# Engineering a nanobody against the FAD assembly factor SdhE

An exposed tyrosine sits among acidic side chains on a helix of SdhE, an FAD assembly factor from Hyphomicrobiales. This patch is the target of a 125-residue nanobody. All structures and effects described here come from computation, not from experiment.

Target sequence: MIASKAVSCGLDIRRRRIFFRAWHRGIREMDLIFGRYANTHIARLDSKQLDELEYIMSFEDRDLLSWIIGEVKTPNNVDTPIFRDILAYRAGFYLINDRIL

Starting nanobody: DVQLVESGGGLVQPGGSLRLSCAASGFSFQYYRMGWFRQAPGKEREFIGAIDPPGDRTYYADSEQGRFTISRDNSKNTLYLQMNSLRPEDTAVYYCAKSAEPSYDARDEDDFDYWGQGTLVTVSS

Modelled complex:
């Protein structure tokens, strides 16, 4: 797990805070899910998308993971465009190395 | 720009009811915890209660006696305070407030960081 200083360079304070939190969830898989998404997207999200991303990131990791892997149905208030983007982005990283069960 | 505009204040007789509204703009209302505060003349600003972003849960100050109800309509970006059985000691300027960060977790430690200009409620016979 590596947070890239080059990705965070030039980001405003809000985006840097979100980027840091994305890489420091405390569970390796969750760091990778949110961190990799942030690496690619954080600079280009607008203010409304940052609000939504912070909201999604405010849920506990156990709940988020259970929704992300499909063990539990995603609640309507979590099933948002940013949440779906995170799911799609993760799928691109894991389809090559991990089989979908 | 964040804006919170309270309305619905006015003069009401003791025992009456009043519904306050707070129109929100400039932020993604649906992802923020919202609250109501009031400030009577010569007193410190007092927390009334808060409501989580989906509107499913409300939390009221320990001093609240069940006369006030907080609700929200995320499709209209509006927060409400229904006040019943009003008393002269409810006379105050009432403020709508926004939490500092988007968060589903309604931890008691979240600070509100923005208040509207308030609406005056006067309870007098």
């Amino acid at each position: 797990m590596i947070a890239s200083k080059a990705v965070s360079c030039g980001l405003d304070i809000r985006r840097r805070r979100i980027f840091f939190r994305a890489w420091h969830r405390g569970i390796r898989e969750m760091d990778l899910i949110f961190g990799r998404y942030a690496n690619t997207h954080i600079a280009r999200l607008d203010s409304k998308q940052l609000d939504e991303l912070e909201y999604i990131m405010s849920f506990e990791d156990r709940d988020l993971l259970s929704w992300i892997i499909g063990e539990v149905k995603t609640p309507n208030n979590v099933d948002t465009p940013i949440f779906r983007d995170i799911l799609a982005y993760r799928a691109g990283f894991y389809l090559i190395n991990d089989r979908i069960l | 720009d964040v804006q919170l505009v309270e309305s619905g204040g006015g003069l009401v007789q003791p025992g009456g009811s009043l519904r306050l509204s707070c129109a929100a703009s400039g932020f993604s209302f649906q992802y923020y915890r919202m609250g109501w505060f009031r400030q009577a003349p010569g007193k410190e600003r007092e927390f009334i209660g808060a409501i989580d972003p989906p509107g499913d849960r409300t939390y009221y100050a320990d001093s609240e006696q069940g006369r006030f109800t907080i609700s929200r309509d995320n499709s209209k970006n509006t927060l409400y305070l229904q006040m019943n059985s009003l008393r002269p000691e409810d006379t105050a300027v009432y403020y709508c407030a926004k939490s500092a960060e988007p968060s589903y977790d309604a931890r008691d430690e979240d600070d509100f960081d923005y208040w509207g200009q308030g609406t005056l409620v006067t309870v007098s016979s």

Residues are numbered sequentially along each chain, not by an antibody convention. In the starting design, which is the first lead, binder residues Tyr31 (CDR1), Pro53 (CDR2), Pro102 and Tyr104 (both CDR3) surround that tyrosine, target Tyr55. One helical turn away, target Asp51 forms hydrogen bonds with binder Ser28 and Tyr32.

1. The predicted effect of Y32R is reduced target engagement relative to the starting design. Binder Tyr32 both lies against target Asp51 and hydrogen-bonds to it. Arginine might seem a natural partner for aspartate, but the mutant cannot be placed reliably on the target, which suggests that opposite charge is no replacement for the fit of the ring.

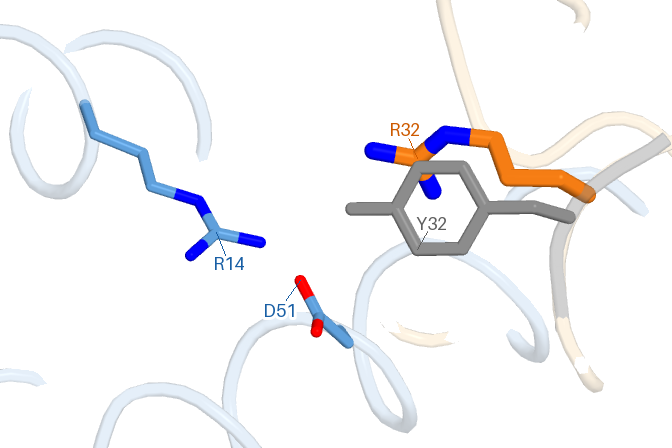
Y32R beside target Arg14 and Asp51, with the old side chain in gray, the new one in orange and target residues in blue. Throughout, dashed lines are the polar contacts of just the one model drawn; only those that persist from model to model count as bonds in the text.

2. Following S28M, the binder is expected to hold the target about as tightly as the current lead. Methionine keeps the backbone hydrogen bond and packing with target Asp51, but trades the serine's side-chain hydrogen bond for contact with target Lys48. Gain and loss may cancel, and serine stays.

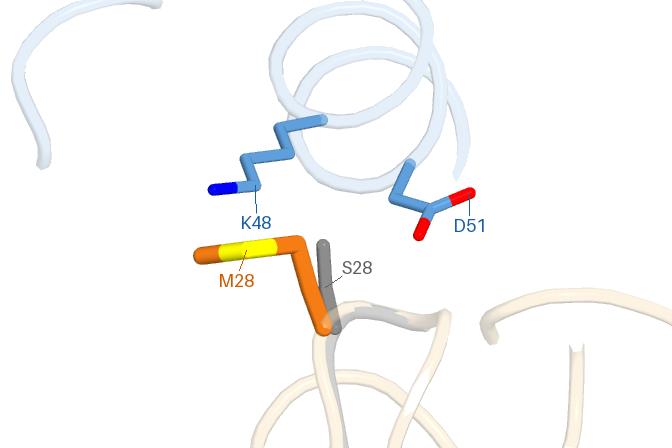
S28M with target Lys48 and Asp51.

3. Y104H appears to improve binding in the model. Like tyrosine, histidine rests against target Tyr55 and Phe59 and keeps a backbone hydrogen bond to target Ser58. Its smaller ring, whose nitrogens can donate or accept hydrogen bonds, adds bonds to both the side chain and the backbone of Ser58, a plausible source of the gain. This mutant becomes the current lead.

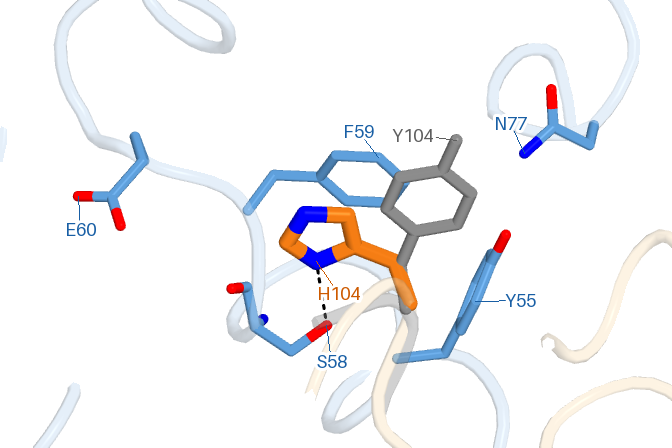
Y104H among target Tyr55, Ser58, Phe59, Glu60 and Asn77.

4. With R107P, the computed affinity rises sharply. Neither residue at this CDR3 position makes a lasting contact with the target, and binder His104 even loses a hydrogen bond to target Ser58, so the contacts do not explain the result. Proline restricts the backbone and may favor a suitable loop shape. The current lead now carries Y104H+R107P.

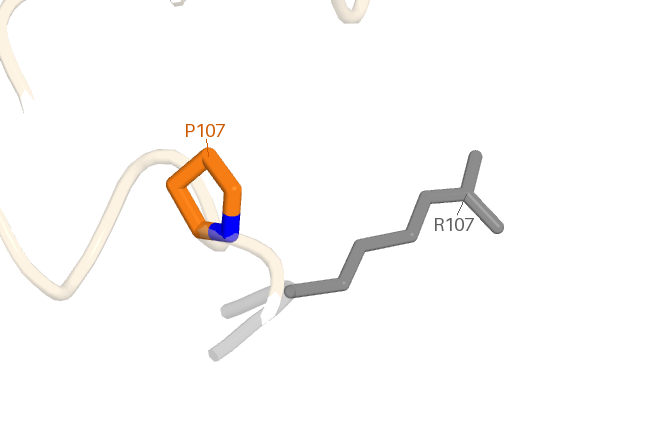
R107P, with no target residue near enough to be shown.

5. For the F27Y mutant, predicted affinity stays level with the current lead. Binder Phe27, in CDR1, only grazes target Asp51, and tyrosine makes no persistent contact. The added hydroxyl apparently finds no partner at this edge of the interface, and the substitution is not kept.

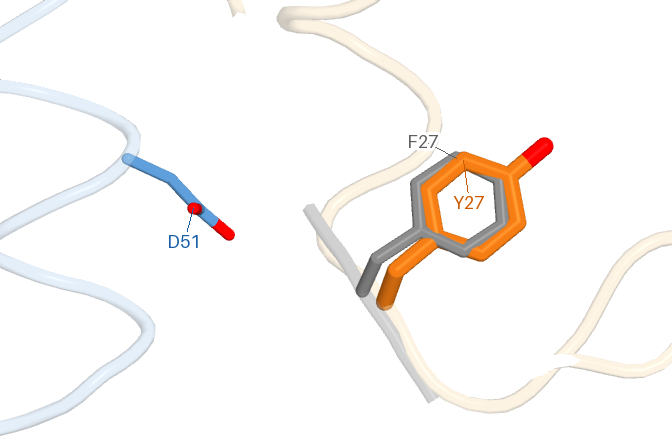
F27Y near target Asp51.

6. The modelled effect of P53I is greatly reduced engagement. Proline and isoleucine both lie against target Tyr55, so no lost contact accounts for the drop. CDR2 may depend on proline's backbone constraint, or a branched side chain may fit the tyrosine less well than a compact ring does. Pro53 is retained.

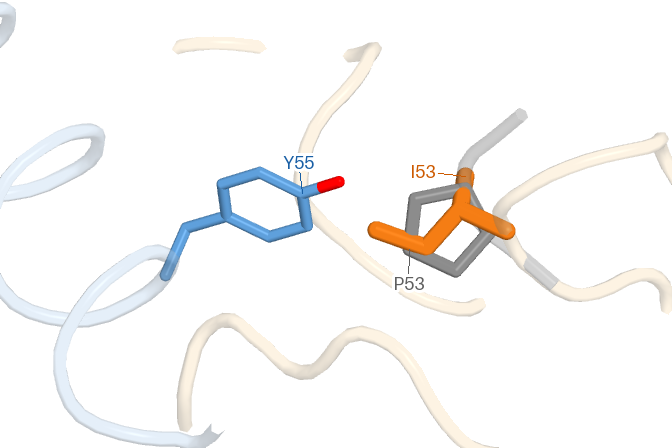
P53I next to target Tyr55.

7. Following S28A, the nanobody is predicted to bind more tightly. Alanine gives up the side-chain hydrogen bond to target Asp51, preserves the backbone bond and packing there, and adds contact with target Lys48. Binder Tyr31 also gains contact with target Thr80. Methionine makes the same local trade without benefit, so small size may be what lets CDR1 settle. The current lead becomes S28A+Y104H+R107P.

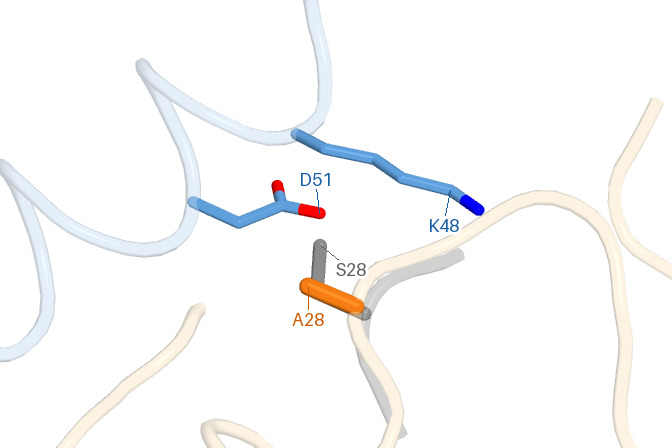
S28A with target Lys48 and Asp51.

8. With P102K, predicted affinity falls steeply. Binder Pro102 nestles against Asp51, Glu54 and Tyr55 of the target helix, whereas the lysine mutant has no dependable bound arrangement. Despite the acidic surroundings, a long, flexible cation probably cannot reproduce the shape and rigidity of proline, which stays.

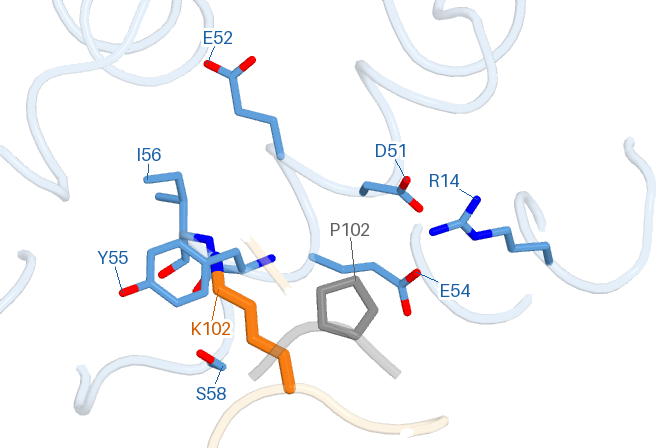
P102K superimposed on the earlier design's pose, with target Arg14, Asp51, Glu52, Glu54, Tyr55, Ile56 and Ser58.

9. P54V appears to leave computed binding unchanged. In the current lead, Pro54 of CDR2 merely brushes target Tyr55 and Asn77. Valine makes fuller contact with Asn77, but a nonpolar group against this polar loop residue seems to add little. The substitution is not carried forward.

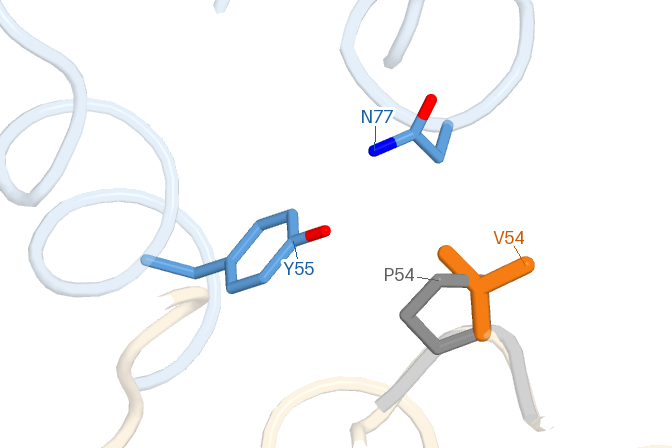
P54V near target Tyr55 and Asn77.

10. For the Y31W mutant, expected affinity drops far below that of the current lead. Binder Tyr31 fits against target Asp51, Glu52, Tyr55 and Thr80, but with tryptophan the placement of the binder becomes uncertain. The larger indole may not fit a space bounded by these residues, and tyrosine is kept.

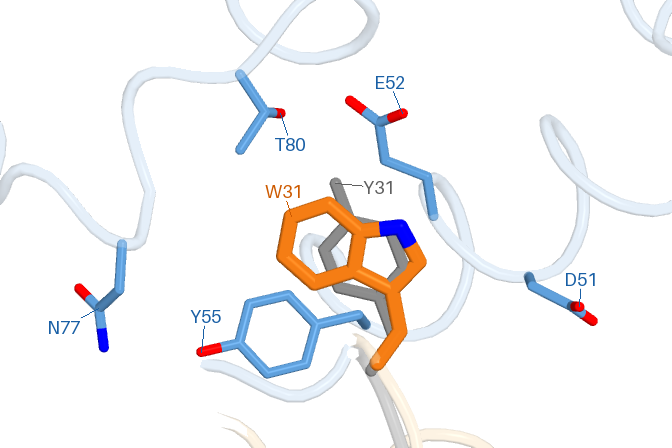
Y31W among target Asp51, Glu52, Tyr55, Asn77 and Thr80.

11. The predicted effect of S103T is a large loss of engagement. Serine and threonine at this CDR3 position both only skim target Tyr55 and Ser58, and binder His104 regains a hydrogen bond to Ser58, so the contacts offer no explanation. Threonine's branched side chain may strain the loop between Pro102 and His104. Serine remains.

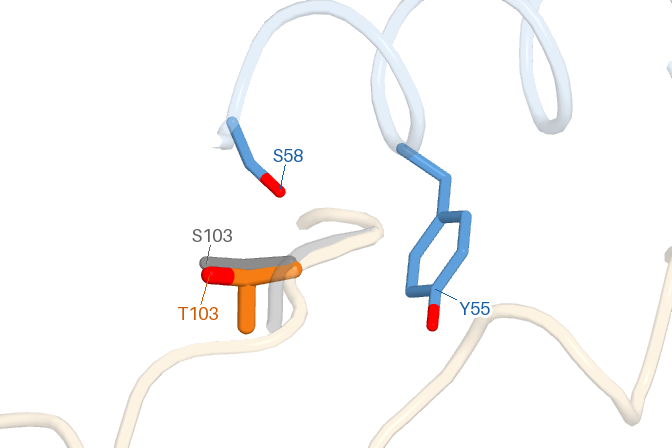
S103T beside target Tyr55 and Ser58.

12. Following H104I, the binder is expected to bind much less tightly. Isoleucine still meets target Tyr55 and Phe59, keeps the backbone hydrogen bond to target Ser58 and now presses against that serine too, while binder Tyr31 loses target Thr80. A branched aliphatic group may seat the binder differently from a flat, polar ring. His104 stays.

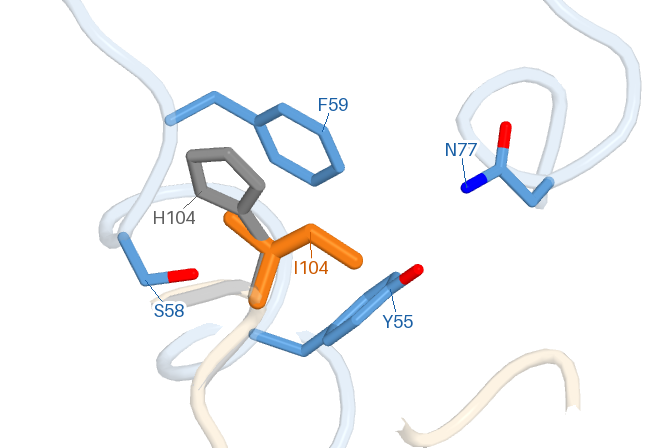
H104I with target Tyr55, Ser58, Phe59 and Asn77.

13. F27W appears to have no effect on predicted binding. Tryptophan, like phenylalanine, makes only glancing contact with target Lys48 and Asp51. Taken with F27Y, this suggests that the choice of aromatic ring matters little here, and the current lead is unchanged.

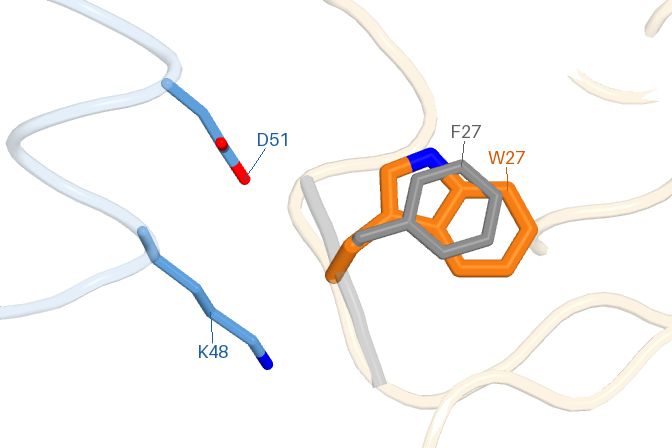
F27W near target Lys48 and Asp51.

14. With P102L, the modelled affinity falls a long way. Proline's close fit against target Asp51, Glu54 and Tyr55 gives way to a complex that cannot be modelled with confidence. Because leucine is uncharged, the loss seen with lysine is unlikely to reflect charge alone. The substitution is discarded.

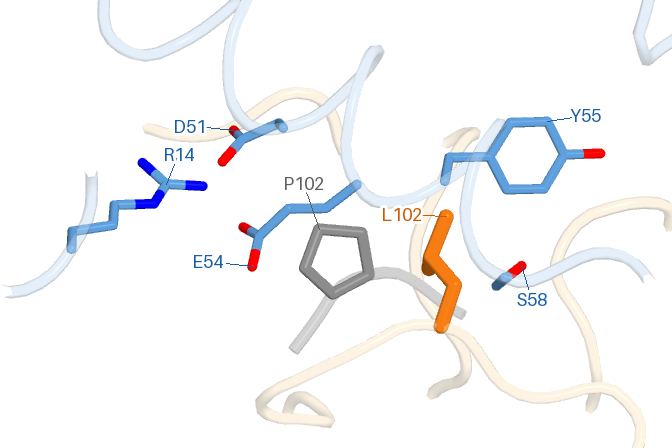
P102L among target Arg14, Asp51, Glu54, Tyr55 and Ser58.

15. For the P102N mutant, computed affinity lies far below that of the current lead. Asparagine is smaller than lysine and can form hydrogen bonds, yet no reliable arrangement replaces proline's contacts with the target helix. Charged, nonpolar and polar replacements all fare alike, pointing to a need for the ring itself. Proline is retained.

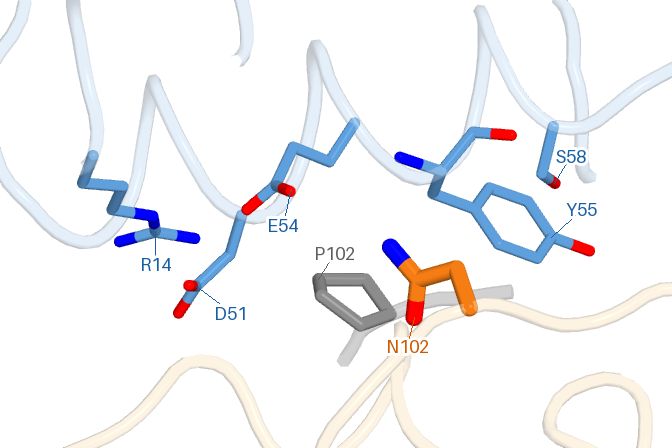
P102N superimposed on the earlier design's pose, with target Arg14, Asp51, Glu54, Tyr55 and Ser58.

16. The computed effect of H104V is reduced engagement. Valine preserves the contacts with target Tyr55 and Phe59 and the backbone bond to target Ser58, and adds packing against Ser58, but binder Tyr31 again parts from target Thr80. The penalty is milder than with isoleucine, though both suggest that branched aliphatic groups suit this spot less well than histidine, which is kept.

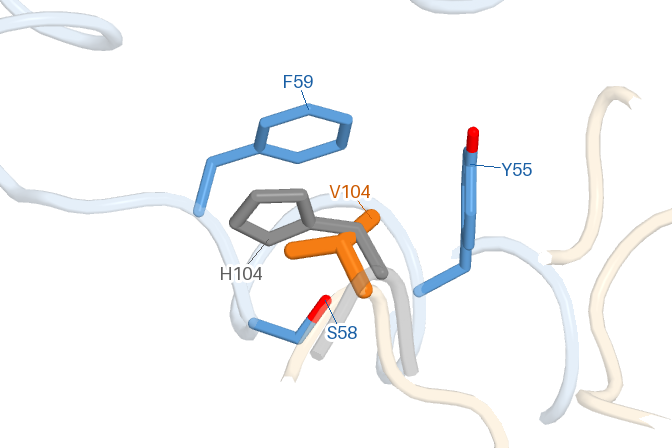
H104V with target Tyr55, Ser58 and Phe59.

17. Following E101S, the nanobody is predicted to bind about as tightly as the current lead. Binder Glu101, in CDR3, forms salt bridges with target Arg17 and Arg21 but sits near the like charge of target Glu54. Serine loses the bridges and only grazes Glu54. Lost attraction and relieved repulsion may balance, and glutamate stays.

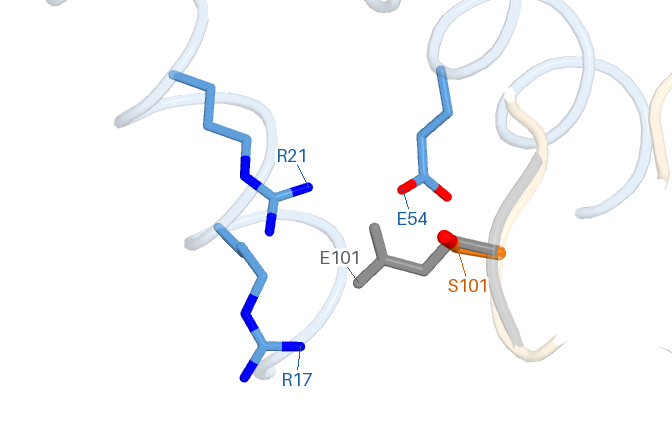
E101S near target Arg17, Arg21 and Glu54.

The best design overall is S28A+Y104H+R107P. Its interface is modelled with confidence, and its predicted binding is far better than that of the starting nanobody.

Final sequence: DVQLVESGGGLVQPGGSLRLSCAASGFAFQYYRMGWFRQAPGKEREFIGAIDPPGDRTYYADSEQGRFTISRDNSKNTLYLQMNSLRPEDTAVYYCAKSAEPSHDAPDEDDFDYWGQGTLVTVSS

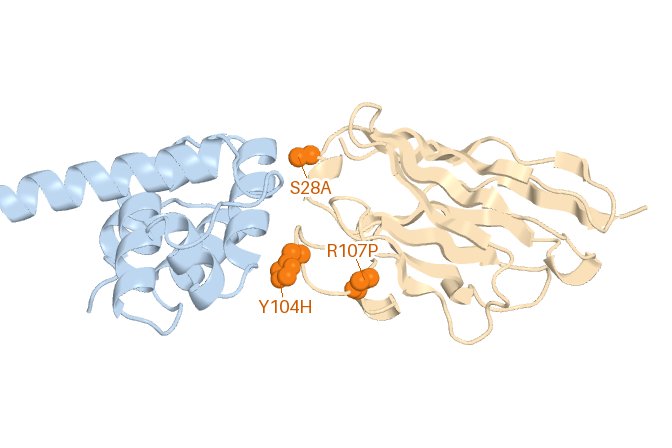
The whole final complex, with the target in pale blue, the binder in pale orange and the side chains that differ from the start as orange spheres.

Against this target, the predictions favor a binder that surrounds Tyr55 with rings and hydrogen-bonds to Asp51 and Ser58. On the binder, that means tyrosines at 31 and 32, prolines at 53 and 102, and histidine at 104. They also favor a small alanine at 28, where the backbone supplies the hydrogen bond, along with serine at 103 and proline at 107, which probably act through the shape of CDR3. Positions 27, 54 and 101 tolerate the substitutions tried, without gain.

The changes to avoid are replacing Pro53 or Pro102, enlarging Tyr31, and placing branched side chains at 103 or 104. Positive charges at 32 or 102 are also disfavored, acidic though the helix is: in these models, shape seems to count for more than complementary charge.